# Substitutions in a minibinder against tRNA 2-thiouridine synthesizing protein A

A surface that mixes greasy and polar groups poses a double problem: a binder must cover the hydrocarbon while replacing the hydrogen bonds that polar atoms otherwise make with water. The site considered here, on tRNA 2-thiouridine synthesizing protein A from Kordiimonas, is such a surface, formed mainly by a helix and adjacent strands. All structures and binding effects described are computed predictions, and none has been measured.

Target sequence: MDDTDERFAAHLDVTGMLCPMPVLRTRRKLDDLSPGDMLLVEASDPAVVQDMPAFCSMAGHTLVMARVEGDKYLFEIRKGDADDA

The starting binder, a helical protein of 92 residues: SPEEELDEKIVRKVRKILKNYLKIFNSPVSEKQFENIAKSAVRRAEFFFFLFMEMFGVSEERLKRLVKRVIKEIPVKSEKEEEYLKRLEASL

Predicted complex (target, then binder):
């Protein structure tokens, strides 16, 4: 059983997209989720390595993990609570 | 003072962002991957610098001083984290 799939309310693949689209799509996807929900994002534009952490910090989301896998960048994001912002 | 309160607000936000930047180095990163990440950071720093100047209404010189302060205080766990921050600081 793959516990990773159960942890994530959604999986967003934005590989092939260039700045600013990966972060904009991530924001849009998070708008559809509930506070505490986990989102897995896959991206390939190196700019996302700065843009995604900055977005999480500024928008009040938790960047749980960031890592490099081959030519992709993966981000595990927990949607923030508006009360905590 | 109001200026000190604004500085502290900026410092807290910059610290949060920079700590999140460093998370990518918690897993193995090759030299080639590191170079791509570091080059991207230099290119993106200019954009975020102007964004923060606009958001907080502060001069470039003031923001530069605050960012350098945060870079000096953030604990680093590896040579790659240290080198990353050095490149970011050197870029302005």
């Amino acid at each position: 059983m793959d516990d990773t799939d159960e942890r994530f309310a959604a999986h967003l693949d934005v590989t092939g997209m260039l700045c600013p689209m990966p972060v904009l799509r991530t924001r849009r996807k998070l708008d559809d989720l509930s506070p505490g929900d986990m989102l897995l994002v896959e991206a390939s534009d190196p700019a996302v390595v700065q843009d995604m952490p900055a977005f999480c910090s500024m928008a009040g989301h938790t960047l749980v993990m960031a890592r490099v896998e081959g030519d992709k960048y993966l981000f595990e994001i927990r949607k923030g609570d508006a009360d905590d912002a | 003072s109001p200026e000190e309160e604004l500085d502290e607000k900026i410092v807290r936000k910059v610290r949060k962002i920079l700590k999140n930047y460093l998370k990518i180095f918690n897993s193995p990163v090759s030299e080639k991957q590191f170079e791509n990440i570091a080059k991207s950071a230099v290119r993106r720093a200019e954009f975020f610098f102007f964004l923060f100047m606009e958001m907080f209404g502060v001069s470039e010189e003031r923001l530069k001083r605050l960012v350098k302060r945060v870079i000096k205080e953030i604990p680093v766990k590896s040579e790659k984290e240290e080198e990353y921050l050095k490149r970011l600081e050197a870029s302005l």

Each step makes one substitution in the running best, initially this starting design.

## Around the target's Gln50

The first step, Y84V, replaces a tyrosine in the binder's fourth helix that hydrogen-bonds to the target's Gln50. Relative to the running best, it is predicted to disfavor complex formation strongly. Valine makes no lasting target contact, and the binder's Ile37 backbone and Ala41 also lose touch with Gln50. The tyrosine probably holds this glutamine in place for its other partners.

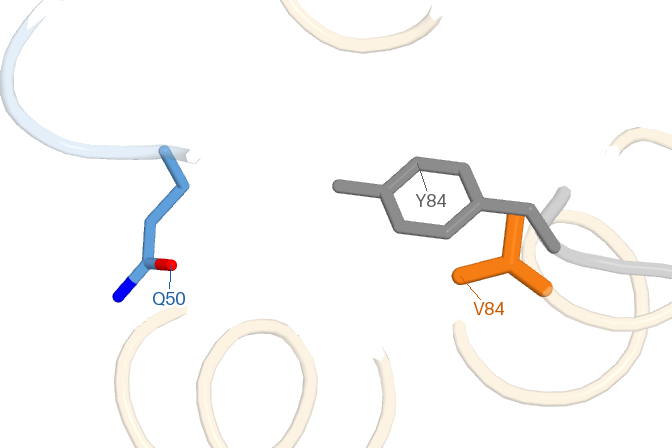
Y84V beside the target's Gln50, with the old side chain gray, the new one orange and target residues blue. Here and below, any dashes link polar atoms that lie close in one sampled model; the description keeps to bonds found in a majority of the models.

S40N alters a serine in the second helix that rests on the target's Pro46 and hydrogen-bonds to Gln50 and the backbone of Pro46 and Ala47. In its presence, modelled binding appears greatly diminished. Asparagine only grazes Pro46 and Gln50, suggesting that its larger amide cannot fit where the hydroxyl does.

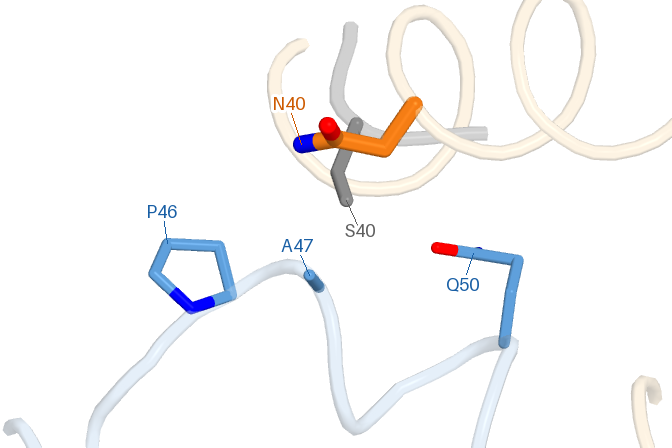
S40N with the target's Pro46, Ala47 and Gln50.

## The strand around Val68

V29I lengthens a binder loop residue that scarcely reaches the target's Val68. It makes predicted binding essentially no different. Isoleucine does settle against Val68, but this peripheral contact seems to be worth little, and Val29 stays.

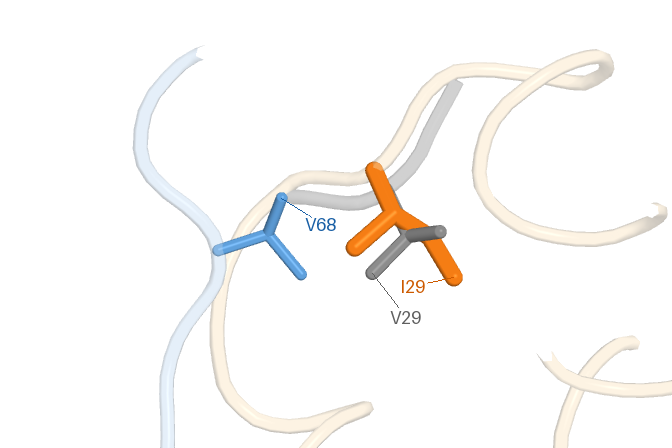
V29I next to the target's Val68.

I24P changes a first-helix isoleucine nestled among the target's Val49, Ala66, Arg67 and Val68. Computed binding falls far below that of the running best. No reliable bound arrangement emerges. Proline lacks both isoleucine's reach and a backbone NH, so it may leave the patch uncovered and distort the helix.

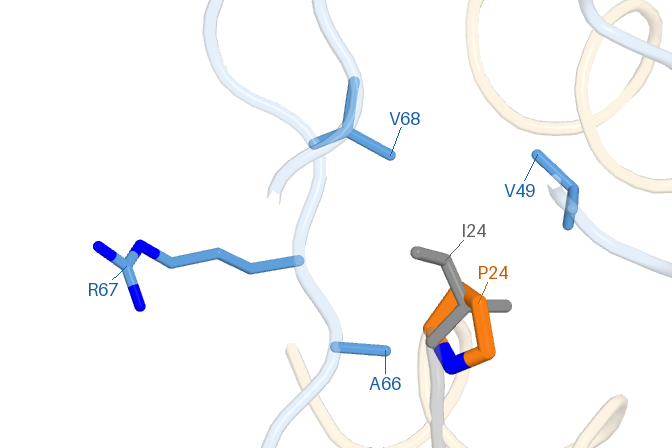
I24P laid onto the earlier design's pose, with the target's Val49, Ala66, Arg67 and Val68.

## The start of the target's helix

S40R returns to the binder serine that bonds to the target's Pro46, Ala47 and Gln50. It is expected to weaken the complex severely. The variant cannot be placed on the target with confidence. As with asparagine, the likely cause is too much side chain for a close approach.

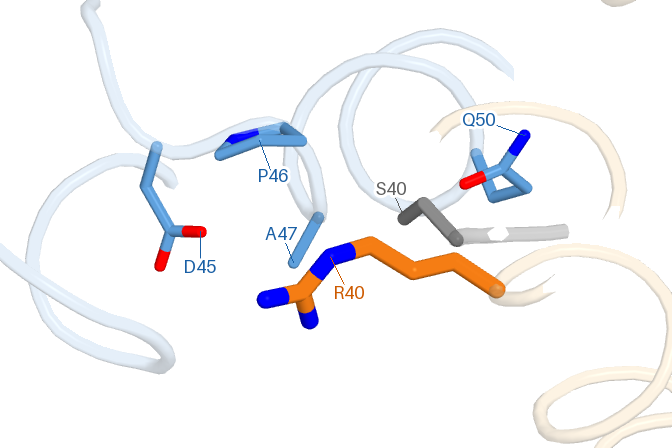
S40R with the target's Asp45, Pro46, Ala47 and Gln50.

## Between Pro53 and Leu63

N20D converts a first-helix asparagine that lies against the target's Pro53 and Leu63 and hydrogen-bonds to Ser57. Relative to the running best, it is predicted to favor complex formation, and it is carried forward. Aspartate keeps both packing contacts but loses the hydrogen bond. The binder's Lys16 switches from the target's Ser57 to the His61 backbone, while its Ser27 engages Arg67 and the Val68 backbone. Those Ser27 contacts also arise in poorer variants, so the contacts do not clearly explain the gain.

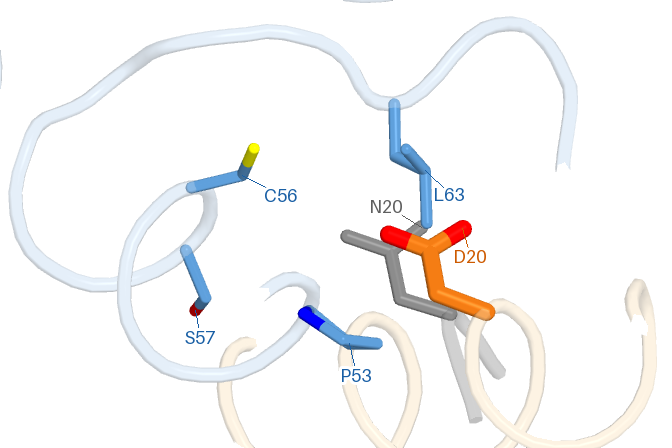
N20D among the target's Pro53, Cys56, Ser57 and Leu63.

One helical turn along, K23I replaces a lysine that hydrogen-bonds to the backbone of the target's Leu63. With isoleucine present, predicted binding appears about the same. The new side chain lies against Leu63, Met65 and Ala66, and this packing may offset the lost bond. Lys23 is retained.

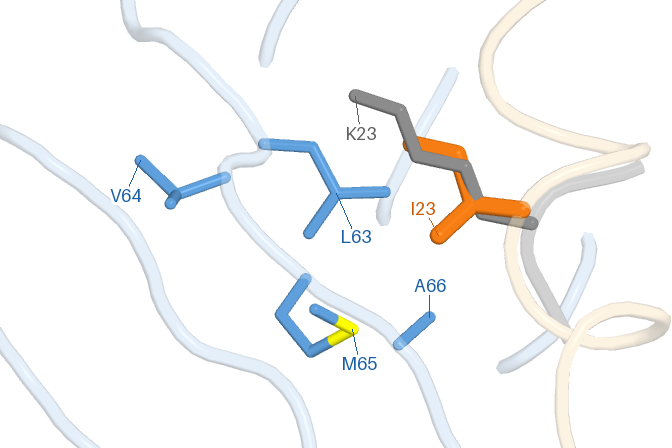
K23I along the target's Leu63, Val64, Met65 and Ala66.

## Along the target's helix

S40N is now made in the Asp20 design, where the serine touches the target's Pro46 and bonds to Gln50 and the Ala47 backbone. It makes computed binding much weaker. Asparagine merely rests on Ala47, reproducing neither hydrogen bond, and the binder's Arg44 loses its own contact with Ala47. The same result in two backgrounds points to a local problem of fit.

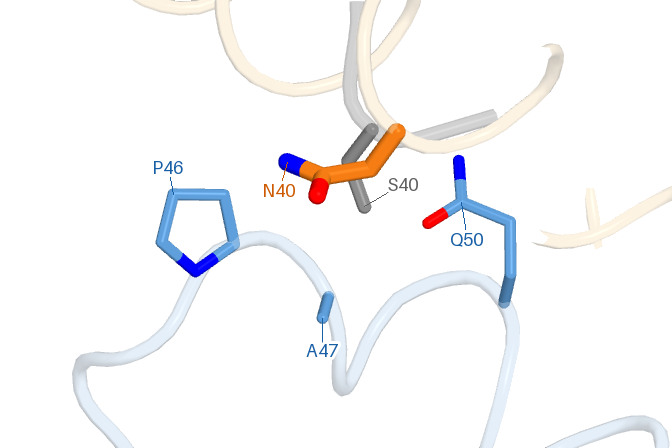
S40N in the Asp20 design, with the target's Pro46, Ala47 and Gln50.

D20I exchanges the aspartate lying on the target's Pro53 and Leu63 for a branched hydrocarbon. Predicted binding drops far below the running best. Isoleucine keeps Pro53 but trades Leu63 for Ala54, and the binder's Lys16 and Ile17 lose their contacts with His61 and Ser57. Despite its nonpolar neighbors, the position seems to need a compact polar group.

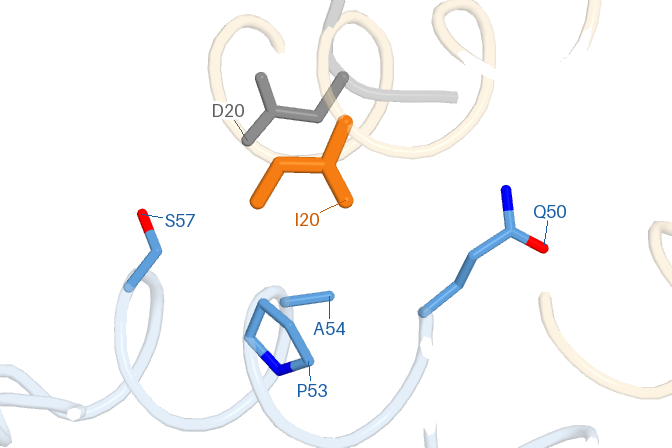
D20I, with the old binder laid onto the new pose, near the target's Gln50, Pro53, Ala54 and Ser57.

R44N shortens a second-helix arginine that lies along the target's Ala47 and Gln50 and forms a salt bridge with Asp51. It is expected to weaken the complex. Asparagine only brushes Ala47. Short and neutral, it replaces neither the charge pair nor the packing, which probably accounts for the loss, and Arg44 stays.

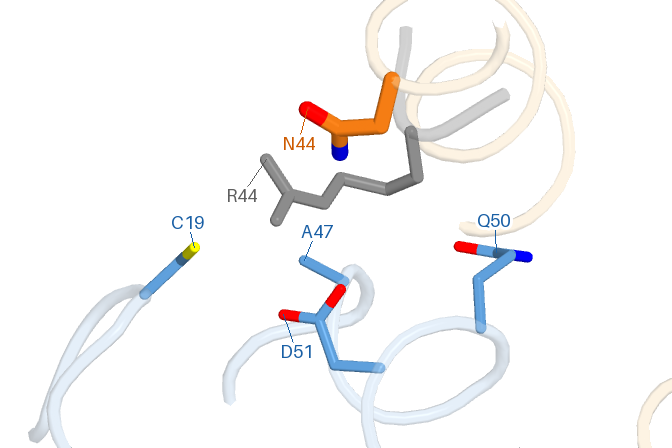
R44N with the target's Cys19, Ala47, Gln50 and Asp51.

N36L changes a second-helix asparagine resting on the target's Pro46. It is predicted to leave complex formation roughly unaffected and is not adopted. Leucine keeps the same contact, while the binder's Gln33 gives up the Gly70 backbone for Val68 and Tyr73. Either an amide or a hydrocarbon apparently serves to cover this proline.

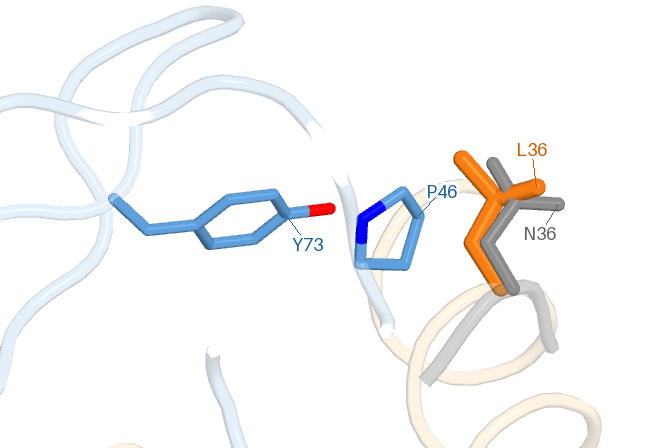
N36L beside the target's Pro46 and Tyr73.

## The first helix and its following loop

D20E adds one methylene to the binder aspartate that touches the target's Pro53 and Leu63. In its presence, modelled binding appears sharply diminished. No trustworthy pose is found, so negative charge alone is evidently insufficient. Taken with asparagine and isoleucine, the result suggests that the side chain must be short as well as polar.

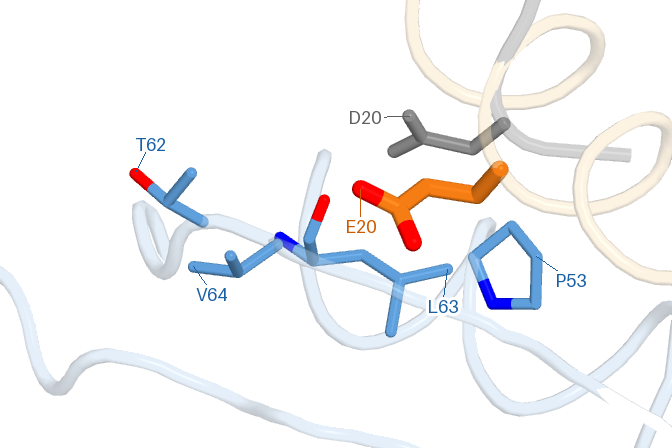
D20E laid onto the earlier design's pose, with the target's Pro53, Thr62, Leu63 and Val64.

S27Y replaces the loop serine that touches the target's Arg67 and hydrogen-bonds to the Val68 backbone. It makes predicted binding much weaker. The binder shifts on the target, and the tyrosine bonds instead to the backbone of Met58. The binder's Ile24 loses Val49, and its Asn36 loses Pro46. The ring is probably too bulky for the serine's place against the strand.

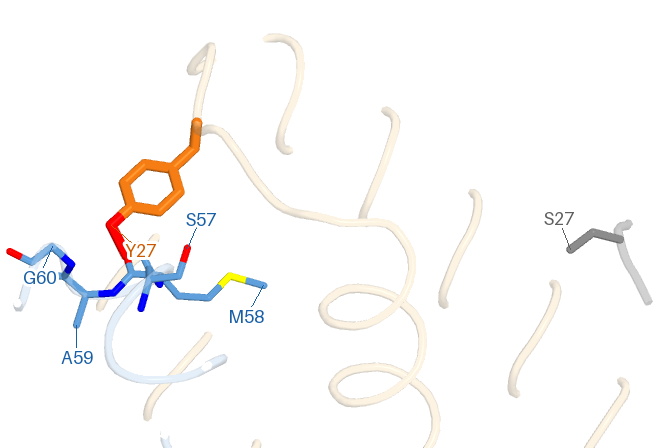
S27Y, with the old binder laid onto the new pose, near the target's Ser57, Met58, Ala59 and Gly60.

## Hydrogen bonds to Gln50 and the strand edge

Y84H puts a smaller polar ring in place of the binder tyrosine that bonds to the target's Gln50. Computed binding is down against the running best. Like valine, histidine keeps no consistent target contact, and the binder's Ile37 and Ala41 again lose Gln50. Hydrogen-bonding ability seems of little use here without tyrosine's reach.

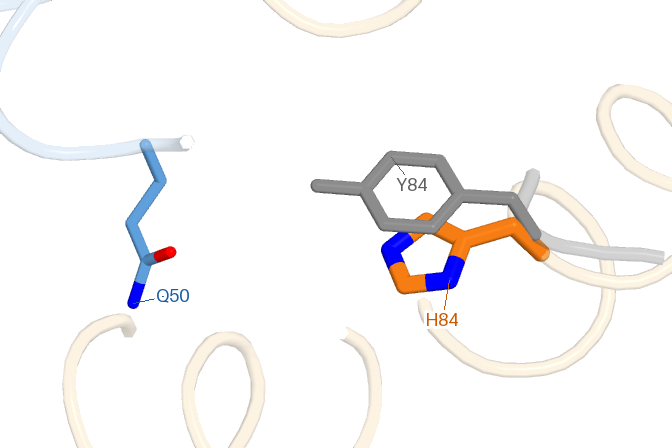
Y84H beside the target's Gln50.

K23R keeps the charge of the binder lysine that bonds to the target's Leu63 backbone. It is expected to weaken the complex, and lysine stays. Arginine bonds to the backbone of both Leu63 and Val64, while the binder's Lys16 loses His61. The contacts give no clear reason for the decline, but an added hydrogen bond evidently need not improve a design.

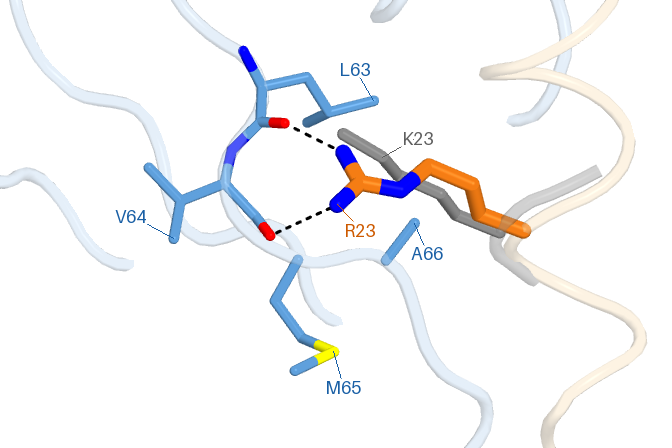
K23R along the target's Leu63, Val64, Met65 and Ala66.

## Around Ser57 and Met58

F52L replaces a second-helix phenylalanine that lies against the target's Met58. Relative to the running best, it is predicted to favor complex formation, and it is kept. Leucine has no persistent target contact. However, the binder's Lys13 now bonds to the side chain and backbone of Ser57, and its Ser40 regains the Pro46 backbone, although Lys16 loses His61 and Ile17 loses Ala54. The benefit may be indirect, with the smaller side chain letting the helices seat more comfortably.

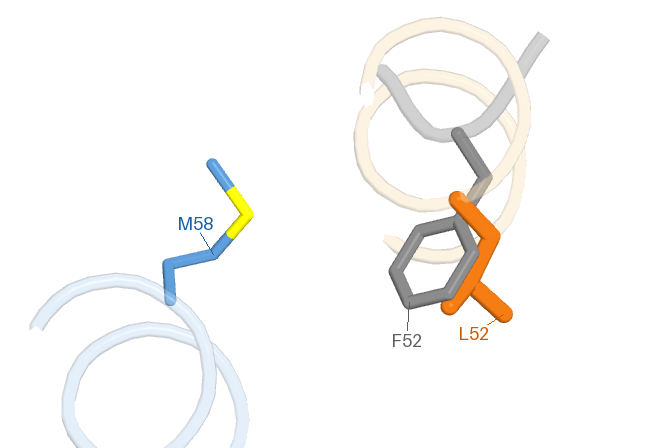
F52L beside the target's Met58.

## What the target asks of a binder

The best design overall carries N20D and F52L, has a confidently modelled interface, and is predicted to bind far better than the starting design.

Its sequence: SPEEELDEKIVRKVRKILKDYLKIFNSPVSEKQFENIAKSAVRRAEFFFFLLMEMFGVSEERLKRLVKRVIKEIPVKSEKEEEYLKRLEASL

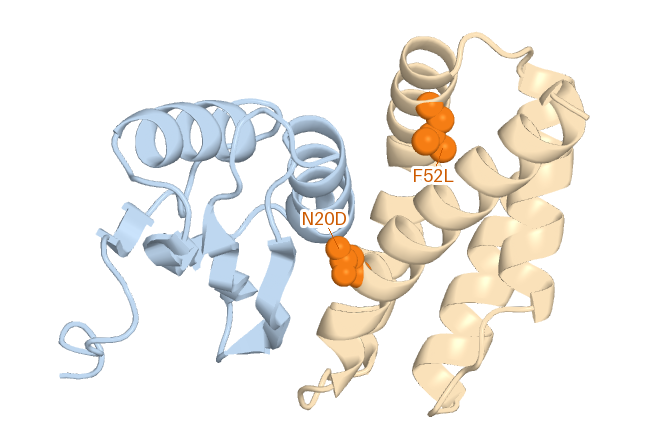
The final complex, with the target pale blue, the binder pale orange and the side chains that differ from the start as orange spheres.

On the target's helix, the predictions favor precise polar contacts. Gln50 is central, bonded by the binder's Ser40, Tyr84 and Ile37 backbone and flanked by Tyr21 and Ala41. Position 40 calls for a small hydroxyl, position 84 for tyrosine's reach, and position 44 for a long cation to meet the target's Asp51. Near the target's Met58, which the binder's Leu51 and Met55 cover, leucine is preferred to phenylalanine at position 52.

Toward the strands, the predictions favor a short acid at binder position 20, isoleucine at 24 on the patch around the target's Val49 and Val68, and a small serine at 27. Positions 23, 29 and 36 tolerate the aliphatic replacements tried but gain nothing from them. The changes to avoid are added bulk at 27 or 40, a longer or nonpolar residue at 20, arginine at 23, proline at 24, and shorter side chains at 44 or 84.